# A nanobody on the helical face of an Hpt domain

The surface this nanobody covers is built from helices, with tyrosines and small nonpolar side chains lying among charged and polar ones. It belongs to an Hpt domain-containing protein from Eubacteriales.

Target sequence: MKFRDLLNEIILEPEVTLTRLGVPMPSIKRYILRFPADPSYAQLKTAIGSREPGAIYHAAHNFKGLCLNLGFTPLAAHCQQLCVYAKKKDLEACNHTFNSVQISYYKIITSIETYMQTASD

Starting nanobody: QVQLQESGGGLVQAGGSLRLSCAASGHTFSIEAMGWFRQAPGKEREFVGAIFWEIGSTSYADSVKDRFTISRDNAKNTVYLEMNNLKPEDTAVYYCAALESAALHQLRGGEADYWGQGTQVTVSS

The predicted pose of the binder on its target:
Amino acid sequence: MKFRDLLNEIILEPEVTLTRLGVPMPSIKRYILRFPADPSYAQLKTAIGSREPGAIYHAAHNFKGLCLNLGFTPLAAHCQQLCVYAKKKDLEACNHTFNSVQISYYKIITSIETYMQTASD
Amino acid sequence: QVQLQESGGGLVQAGGSLRLSCAASGHTFSIEAMGWFRQAPGKEREFVGAIFWEIGSTSYADSVKDRFTISRDNAKNTVYLEMNNLKPEDTAVYYCAALESAALHQLRGGEADYWGQGTQVTVSS
């Protein structure tokens, strides 16, 4: 699997993301391959477990920003939905929405980690 | 903040089977991935396999891919290593490891946030 194939798999509009970031491909590769180690998802999961709406909002907003920067648009939309429910202090809706975040997140993670295990660059 | 305890090791004849367990305790909700490693006498510790905690997806070293299976029981905070068709070269101390991120490639490279104490597996010919 080539890195460009990975990008097409995990990013809805890769050319839009590449243009927005405006950096050489090696730098983009570094950003994408570091995503599984980024603490933002784990921080959101911790905030969900705390049942504190303010913590959930902050962590979801932060993770949304990272996802938008990397072009993970569906995942970012789930994070935005979390922000909305956290503002309403609807913890049940937050928990339900976090399931969607997790599914979308691990779809991306599985693709990146499989690429790194089988990379032909 | 996370403690890992392996169990289930022992002596088994070549061709036999053995199931290892790794129980996690403490701050376990922070774990995203778990893995198994082994270290034979006089050799470097090597990756055996790993599992993503939440989704159950697994990855294995080529040497064990068709013989070993990793599974988990989230309710018990436990992962298992089922070892079939054991060979004398599988003799090693087996270690459980856990990672607080989803970076499975780091685990394959021998990096983990938490390590167990190990359990001895001995395969006699």

All structures and binding changes here come from computational prediction, not measurement. Numbering runs sequentially along each chain, without an antibody scheme. Substitutions are always in the binder, and each step is compared with the parent sequence, the best design up to that point.

## CDR3 along the helices

Binder A103, in CDR3, rests against target P36 and A37. With A103F, would you predict a stronger or weaker binder? Weaker. The ring reaches target R34 and M116 too, but binder A102 loses its backbone hydrogen bond to target P36, and binder H105 loses its side-chain hold on target E113. The added bulk probably displaces the loop.

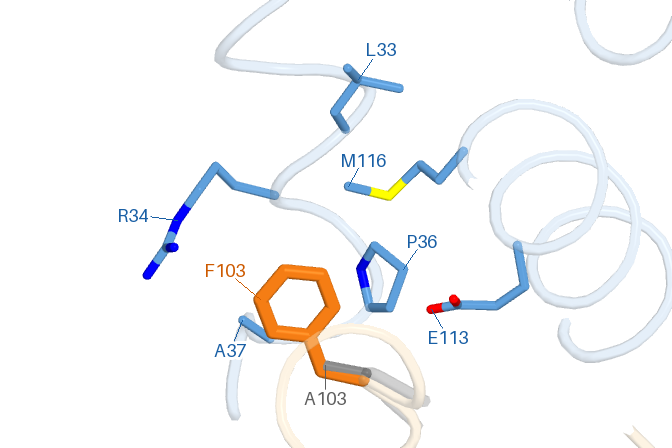
A103F near target R34, P36, A37 and M116, with the old side chain gray, the new one orange and target residues blue. Each close-up shows one of several predicted models, with close polar atoms joined by dashes; the text follows the consensus of the predictions, so the two can differ.

Binder L104 lies against target E113 and hydrogen-bonds to it through the backbone, while binder R108 touches target Q117. How would L104V+R108K change predicted engagement? It weakens it. The backbone bond survives, but both side-chain contacts disappear, as does binder E54's contact with target Q102. The shorter replacements may lack the reach.

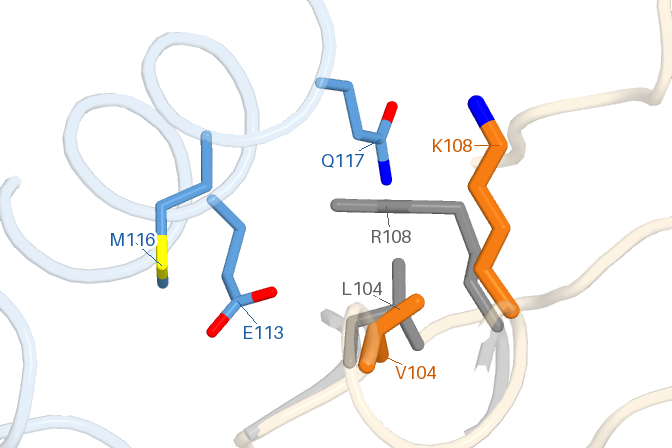
L104V+R108K beside target E113, M116 and Q117.

Return to binder A103, against target P36 and A37. Does A103L gain or lose predicted affinity? It loses a great deal, and the model finds no reliable binding arrangement. Crowding is again plausible, though size alone cannot explain why leucine fares worse than phenylalanine.

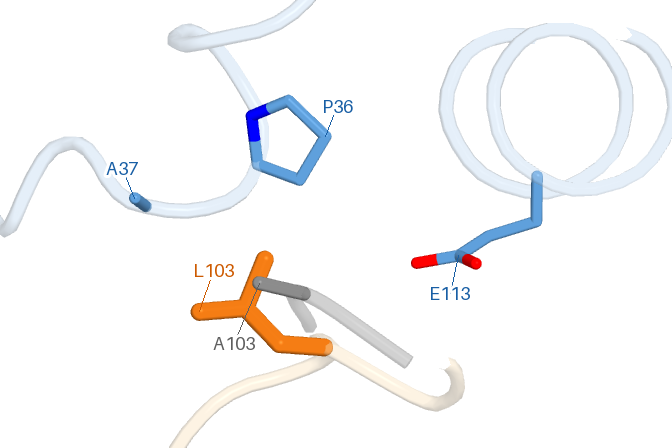
A103L near target P36, A37 and E113.

## Contacts across the three loops

In CDR1, binder E32 touches target Y41, forms a salt bridge with target K45 and hydrogen-bonds to target Y106. In CDR3, binder S101 grazes target P36 and A37. Is E32L+S101I tolerated? No, predicted affinity falls sharply and the placement becomes uncertain. Either the lost polar contacts or the added bulk could be responsible.

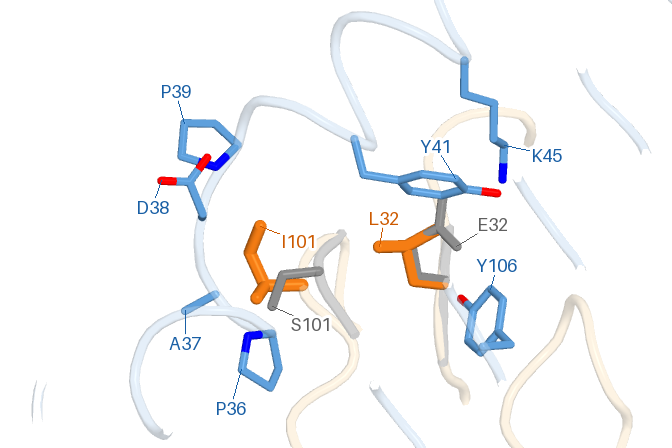
E32L+S101I overlaid on the parent's pose, near target P36, A37, Y41 and K45.

Binder F29, in CDR1, leans on target T46 and makes a backbone hydrogen bond to target K45. Binder E100, in CDR3, only brushes target A42. Is F29W+E100D expected to increase affinity? No, a large decrease is expected, with no dependable pose. The effects of the larger ring and the shorter acid cannot be separated.

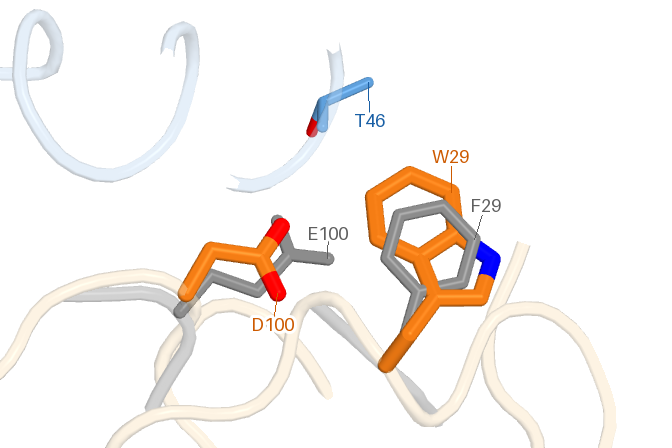
F29W+E100D, with target T46 drawn.

Binder E32 meets target Y41, K45 and Y106, while binder F52, in CDR2, covers target Y106, I109 and E113. Would you predict E32Y+F52W to bind more strongly or more weakly? Much more weakly, and the model cannot place it convincingly. Two enlarged side chains may overfill this stretch.

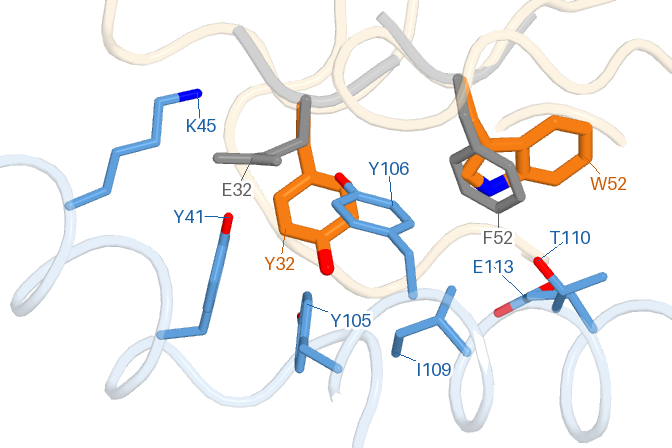
E32Y+F52W overlaid on the parent's pose, near target Y41, K45, Y106 and I109.

Binder I55, in CDR2, touches target Y106, and binder R108 touches target Q117. What does I55V+R108H do to predicted engagement? It weakens it greatly. Both contacts remain, and the histidine gains a hydrogen bond to target Q117 while binder S59 loses its own. This small exchange does not explain so large a drop.

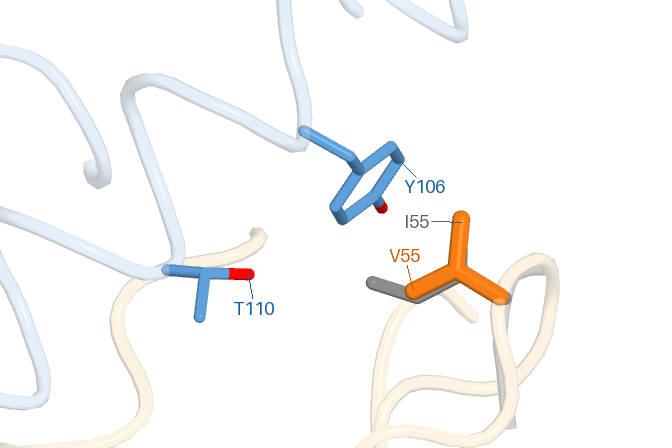
I55V beside target Y106 and T110.

## The middle of CDR3

Binder A102 nestles against target Y105, Y106 and I109, its backbone bonded to that of target P36. Binder A103 sits on target P36 and A37. Does A102W+A103K gain or lose predicted affinity? It loses heavily, leaving no credible pose. Space that suits two methyl groups probably cannot hold an indole and a lysine.

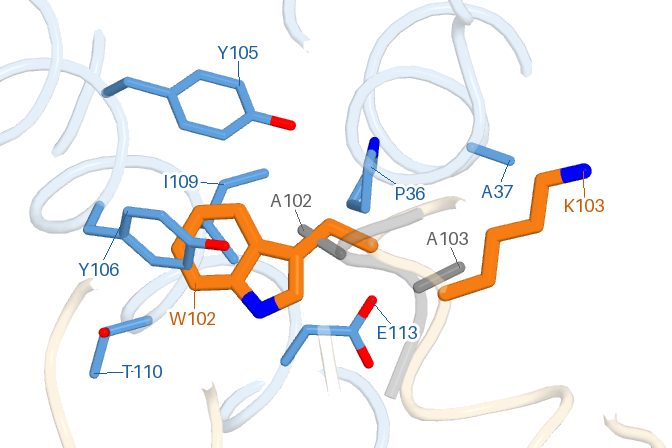
A102W+A103K overlaid on the parent's pose, near target P36, A37, Y105 and I109.

Binder A102 sits by target P36, Y105, Y106 and I109, and binder R108 by target Q117. Is A102V+R108K tolerated? No, predicted affinity drops steeply and no placement is trustworthy. The earlier variant containing R108K kept its pose, which casts suspicion on the branched valine without proving the case.

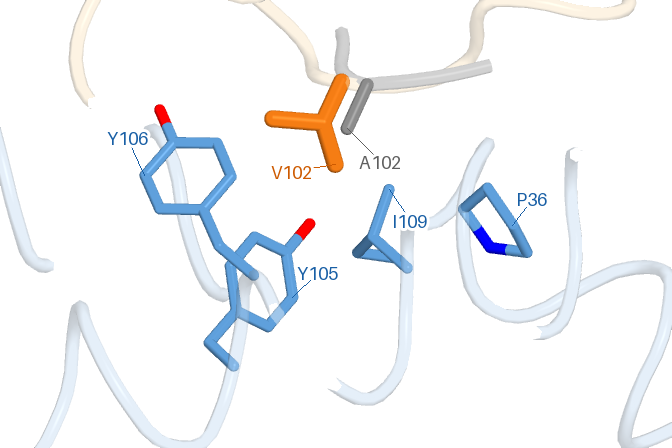
A102V near target P36, Y105, Y106 and I109.

Binder L104 lies on target E113, and binder Q106 just reaches target A37. Should L104Y+Q106T increase affinity? No, a large decrease is expected, and the binding arrangement is unresolved. A rigid ring or a beta-branched threonine might disturb the loop's shape.

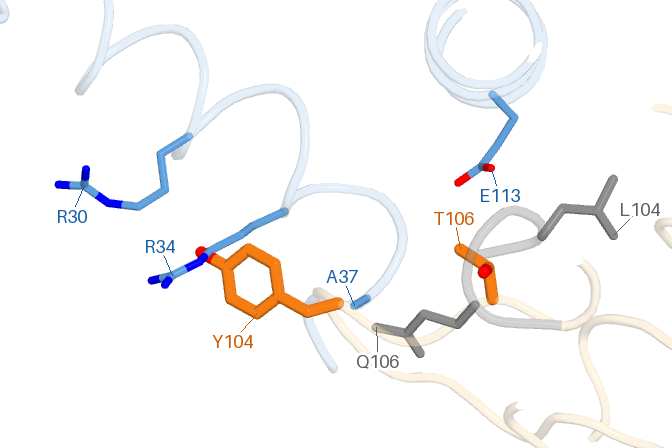
L104Y+Q106T overlaid on the parent's pose, near target R34, A37 and E113.

Binder A103 contacts target P36 and A37, and binder R108 contacts target Q117. Would you call A103Y+R108L a stronger or weaker binder? It is predicted to be far weaker, without a settled pose. This fits the other enlargements of binder position 103, although removing the arginine's polar tip may contribute.

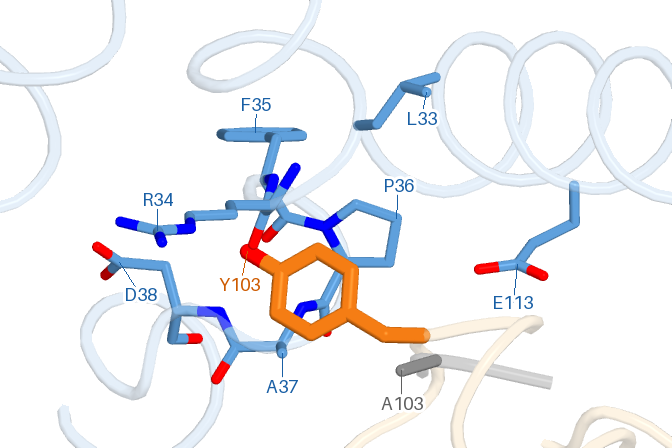
A103Y overlaid on the parent's pose, near target R34, P36 and A37.

Binder S101 skims target P36 and A37, and binder L104 rests on target E113. How would S101G+L104E change predicted engagement? It weakens it severely, and the model cannot dock the variant reliably. Glycine could loosen the loop, and the new glutamate could repel target E113.

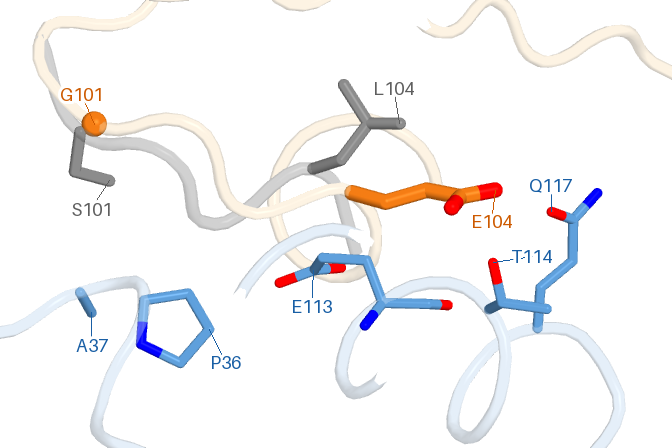
S101G+L104E overlaid on the parent's pose, near target P36, A37 and E113.

## The face around target Y41 and Y106

Binder E32 touches target Y41 and has polar links to target K45 and Y106. Does E32L alone gain or lose predicted affinity? It gains, and the variant becomes the parent sequence. Leucine settles on target Y41 and A42, while binder E54, in CDR2, picks up contacts with target Y41 and K45, including a hydrogen bond to the tyrosine. Binder S59 loses its bond to target Q117, and binder A102 its contact with target Y106.

Leucine probably suits this nonpolar patch, with binder E54 taking over the polar role. The result also points to S101I as the problem in the earlier pair.

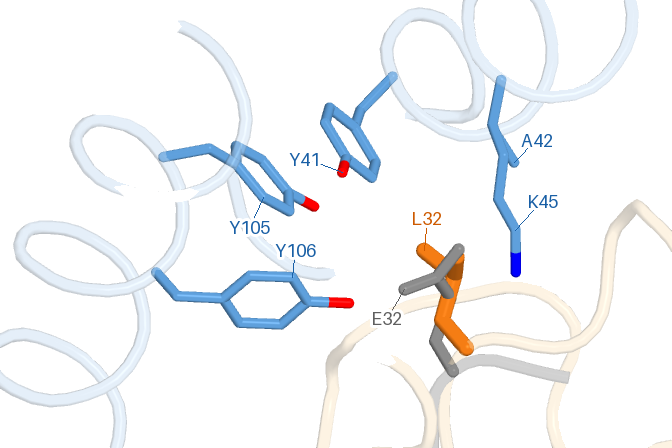
E32L beside target Y41, A42, K45 and Y106.

Binder E100 makes only glancing contact with target A42. Is E100W tolerated? No, much of the predicted affinity is lost, along with any reliable pose. A light contact need not mean spare room, and the glutamate may help shape CDR3.

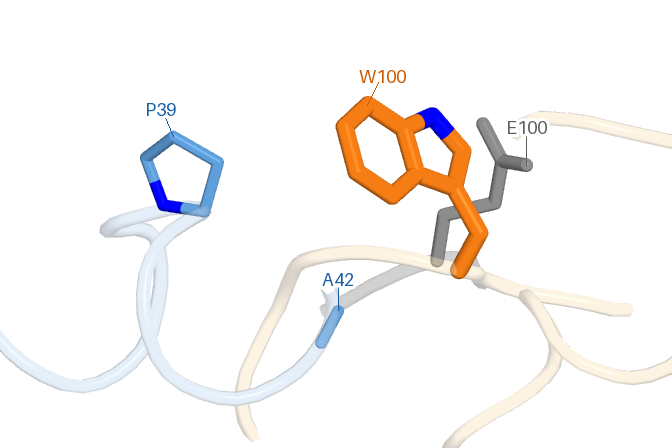
E100W overlaid on the parent's pose, near target P39 and A42.

Binder F29 now holds target K45 through its backbone only, and binder F52 touches target Y106 and I109. Is F29L+F52L expected to increase affinity? Yes, and both substitutions carry forward. Binder L29 keeps the backbone bond, binder L52 touches only target Y106, and binder R108 loses a hydrogen bond to target Q117 that it made in the parent sequence. The contacts do not explain the gain, but neither ring appears essential.

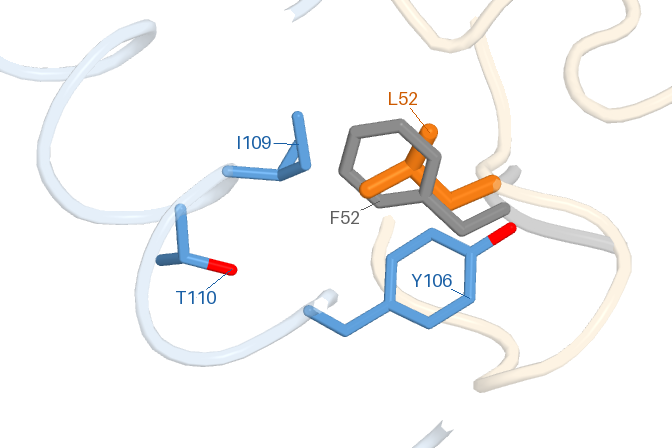
F52L beside target Y106, I109 and T110.

Binder A33, in CDR1, has no consistent target contact, and binder L52 touches target Y106. Would you predict A33I+L52Y to be stronger or weaker? Stronger, so this becomes the parent sequence. Binder Y52 spans target Y106 and I109, and binder A103 gains a backbone hydrogen bond to target P36, although binder E54 gives up a salt bridge with target K45. Binder I33 still makes no lasting target contact. The ring may cover the helix better, or the isoleucine may brace the loops; neither can take sole credit.

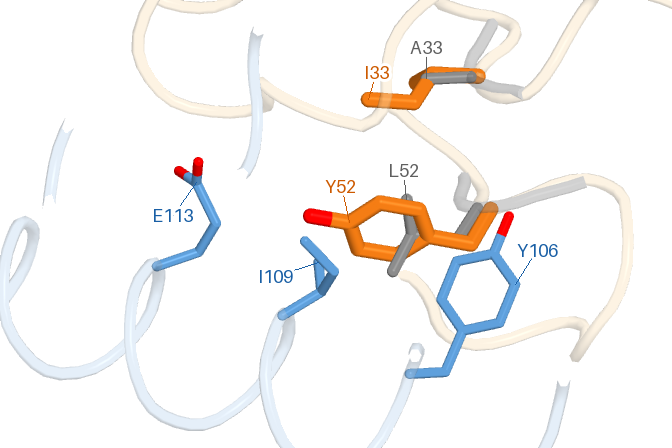
A33I+L52Y, with target Y106, I109 and E113 drawn.

Binder L32 rests on target Y41 and A42. Binder E54 hydrogen-bonds to target Y41, Q102 and Y106 and lies against target K45. How would L32Y+E54M change predicted engagement? It weakens it greatly, leaving no convincing placement. Methionine cannot reproduce that polar network, and tyrosine may crowd binder position 32, though it is never tested there alone.

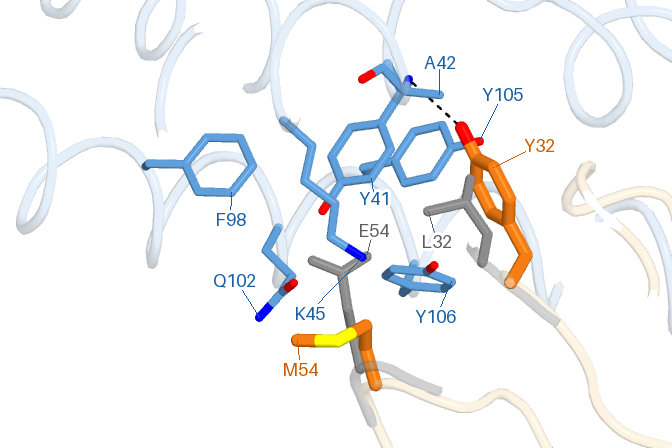
L32Y+E54M near target Y41, K45, Q102 and Y106.

## What the target wants from a binder

The best design overall carries F29L+E32L+A33I+F52Y. It is predicted to bind far better than the starting nanobody, with a confidently modelled interface.

Final nanobody: QVQLQESGGGLVQAGGSLRLSCAASGHTLSILIMGWFRQAPGKEREFVGAIYWEIGSTSYADSVKDRFTISRDNAKNTVYLEMNNLKPEDTAVYYCAALESAALHQLRGGEADYWGQGTQVTVSS

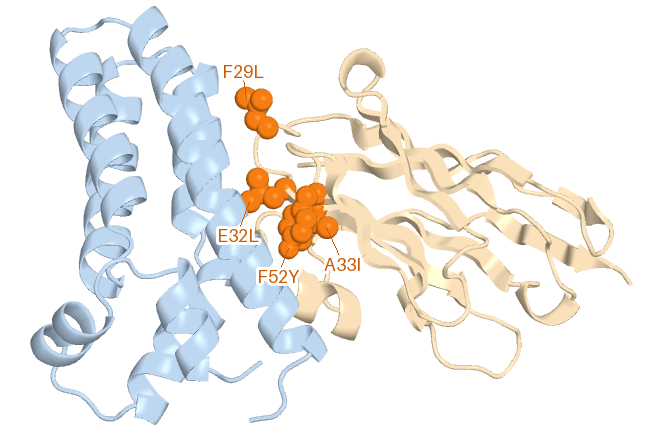
The final complex, with the target pale blue, the binder pale orange and side chains that differ from the start as orange spheres.

The predictions favor leucine at binder position 32 against target Y41 and A42, the one gain traced to a single substitution. Nearby, binder E54 supplies hydrogen bonds to target Y41, Q102 and Y106, and the backbones of binder L29 and I31 hold target K45. Tyrosine at binder position 52, introduced together with I33, covers target Y106 and I109, with binder I55 alongside.

In CDR3, they favor keeping alanine at binder positions 102 and 103, where the backbone bonds to target P36. Binder L104 and H105 hold target E113, and the long, polar binder R108 reaches target Q117. The changes to avoid are added bulk at binder positions 100 to 103 and, less certainly because they come only in pairs, replacements of binder E54, L104 or R108.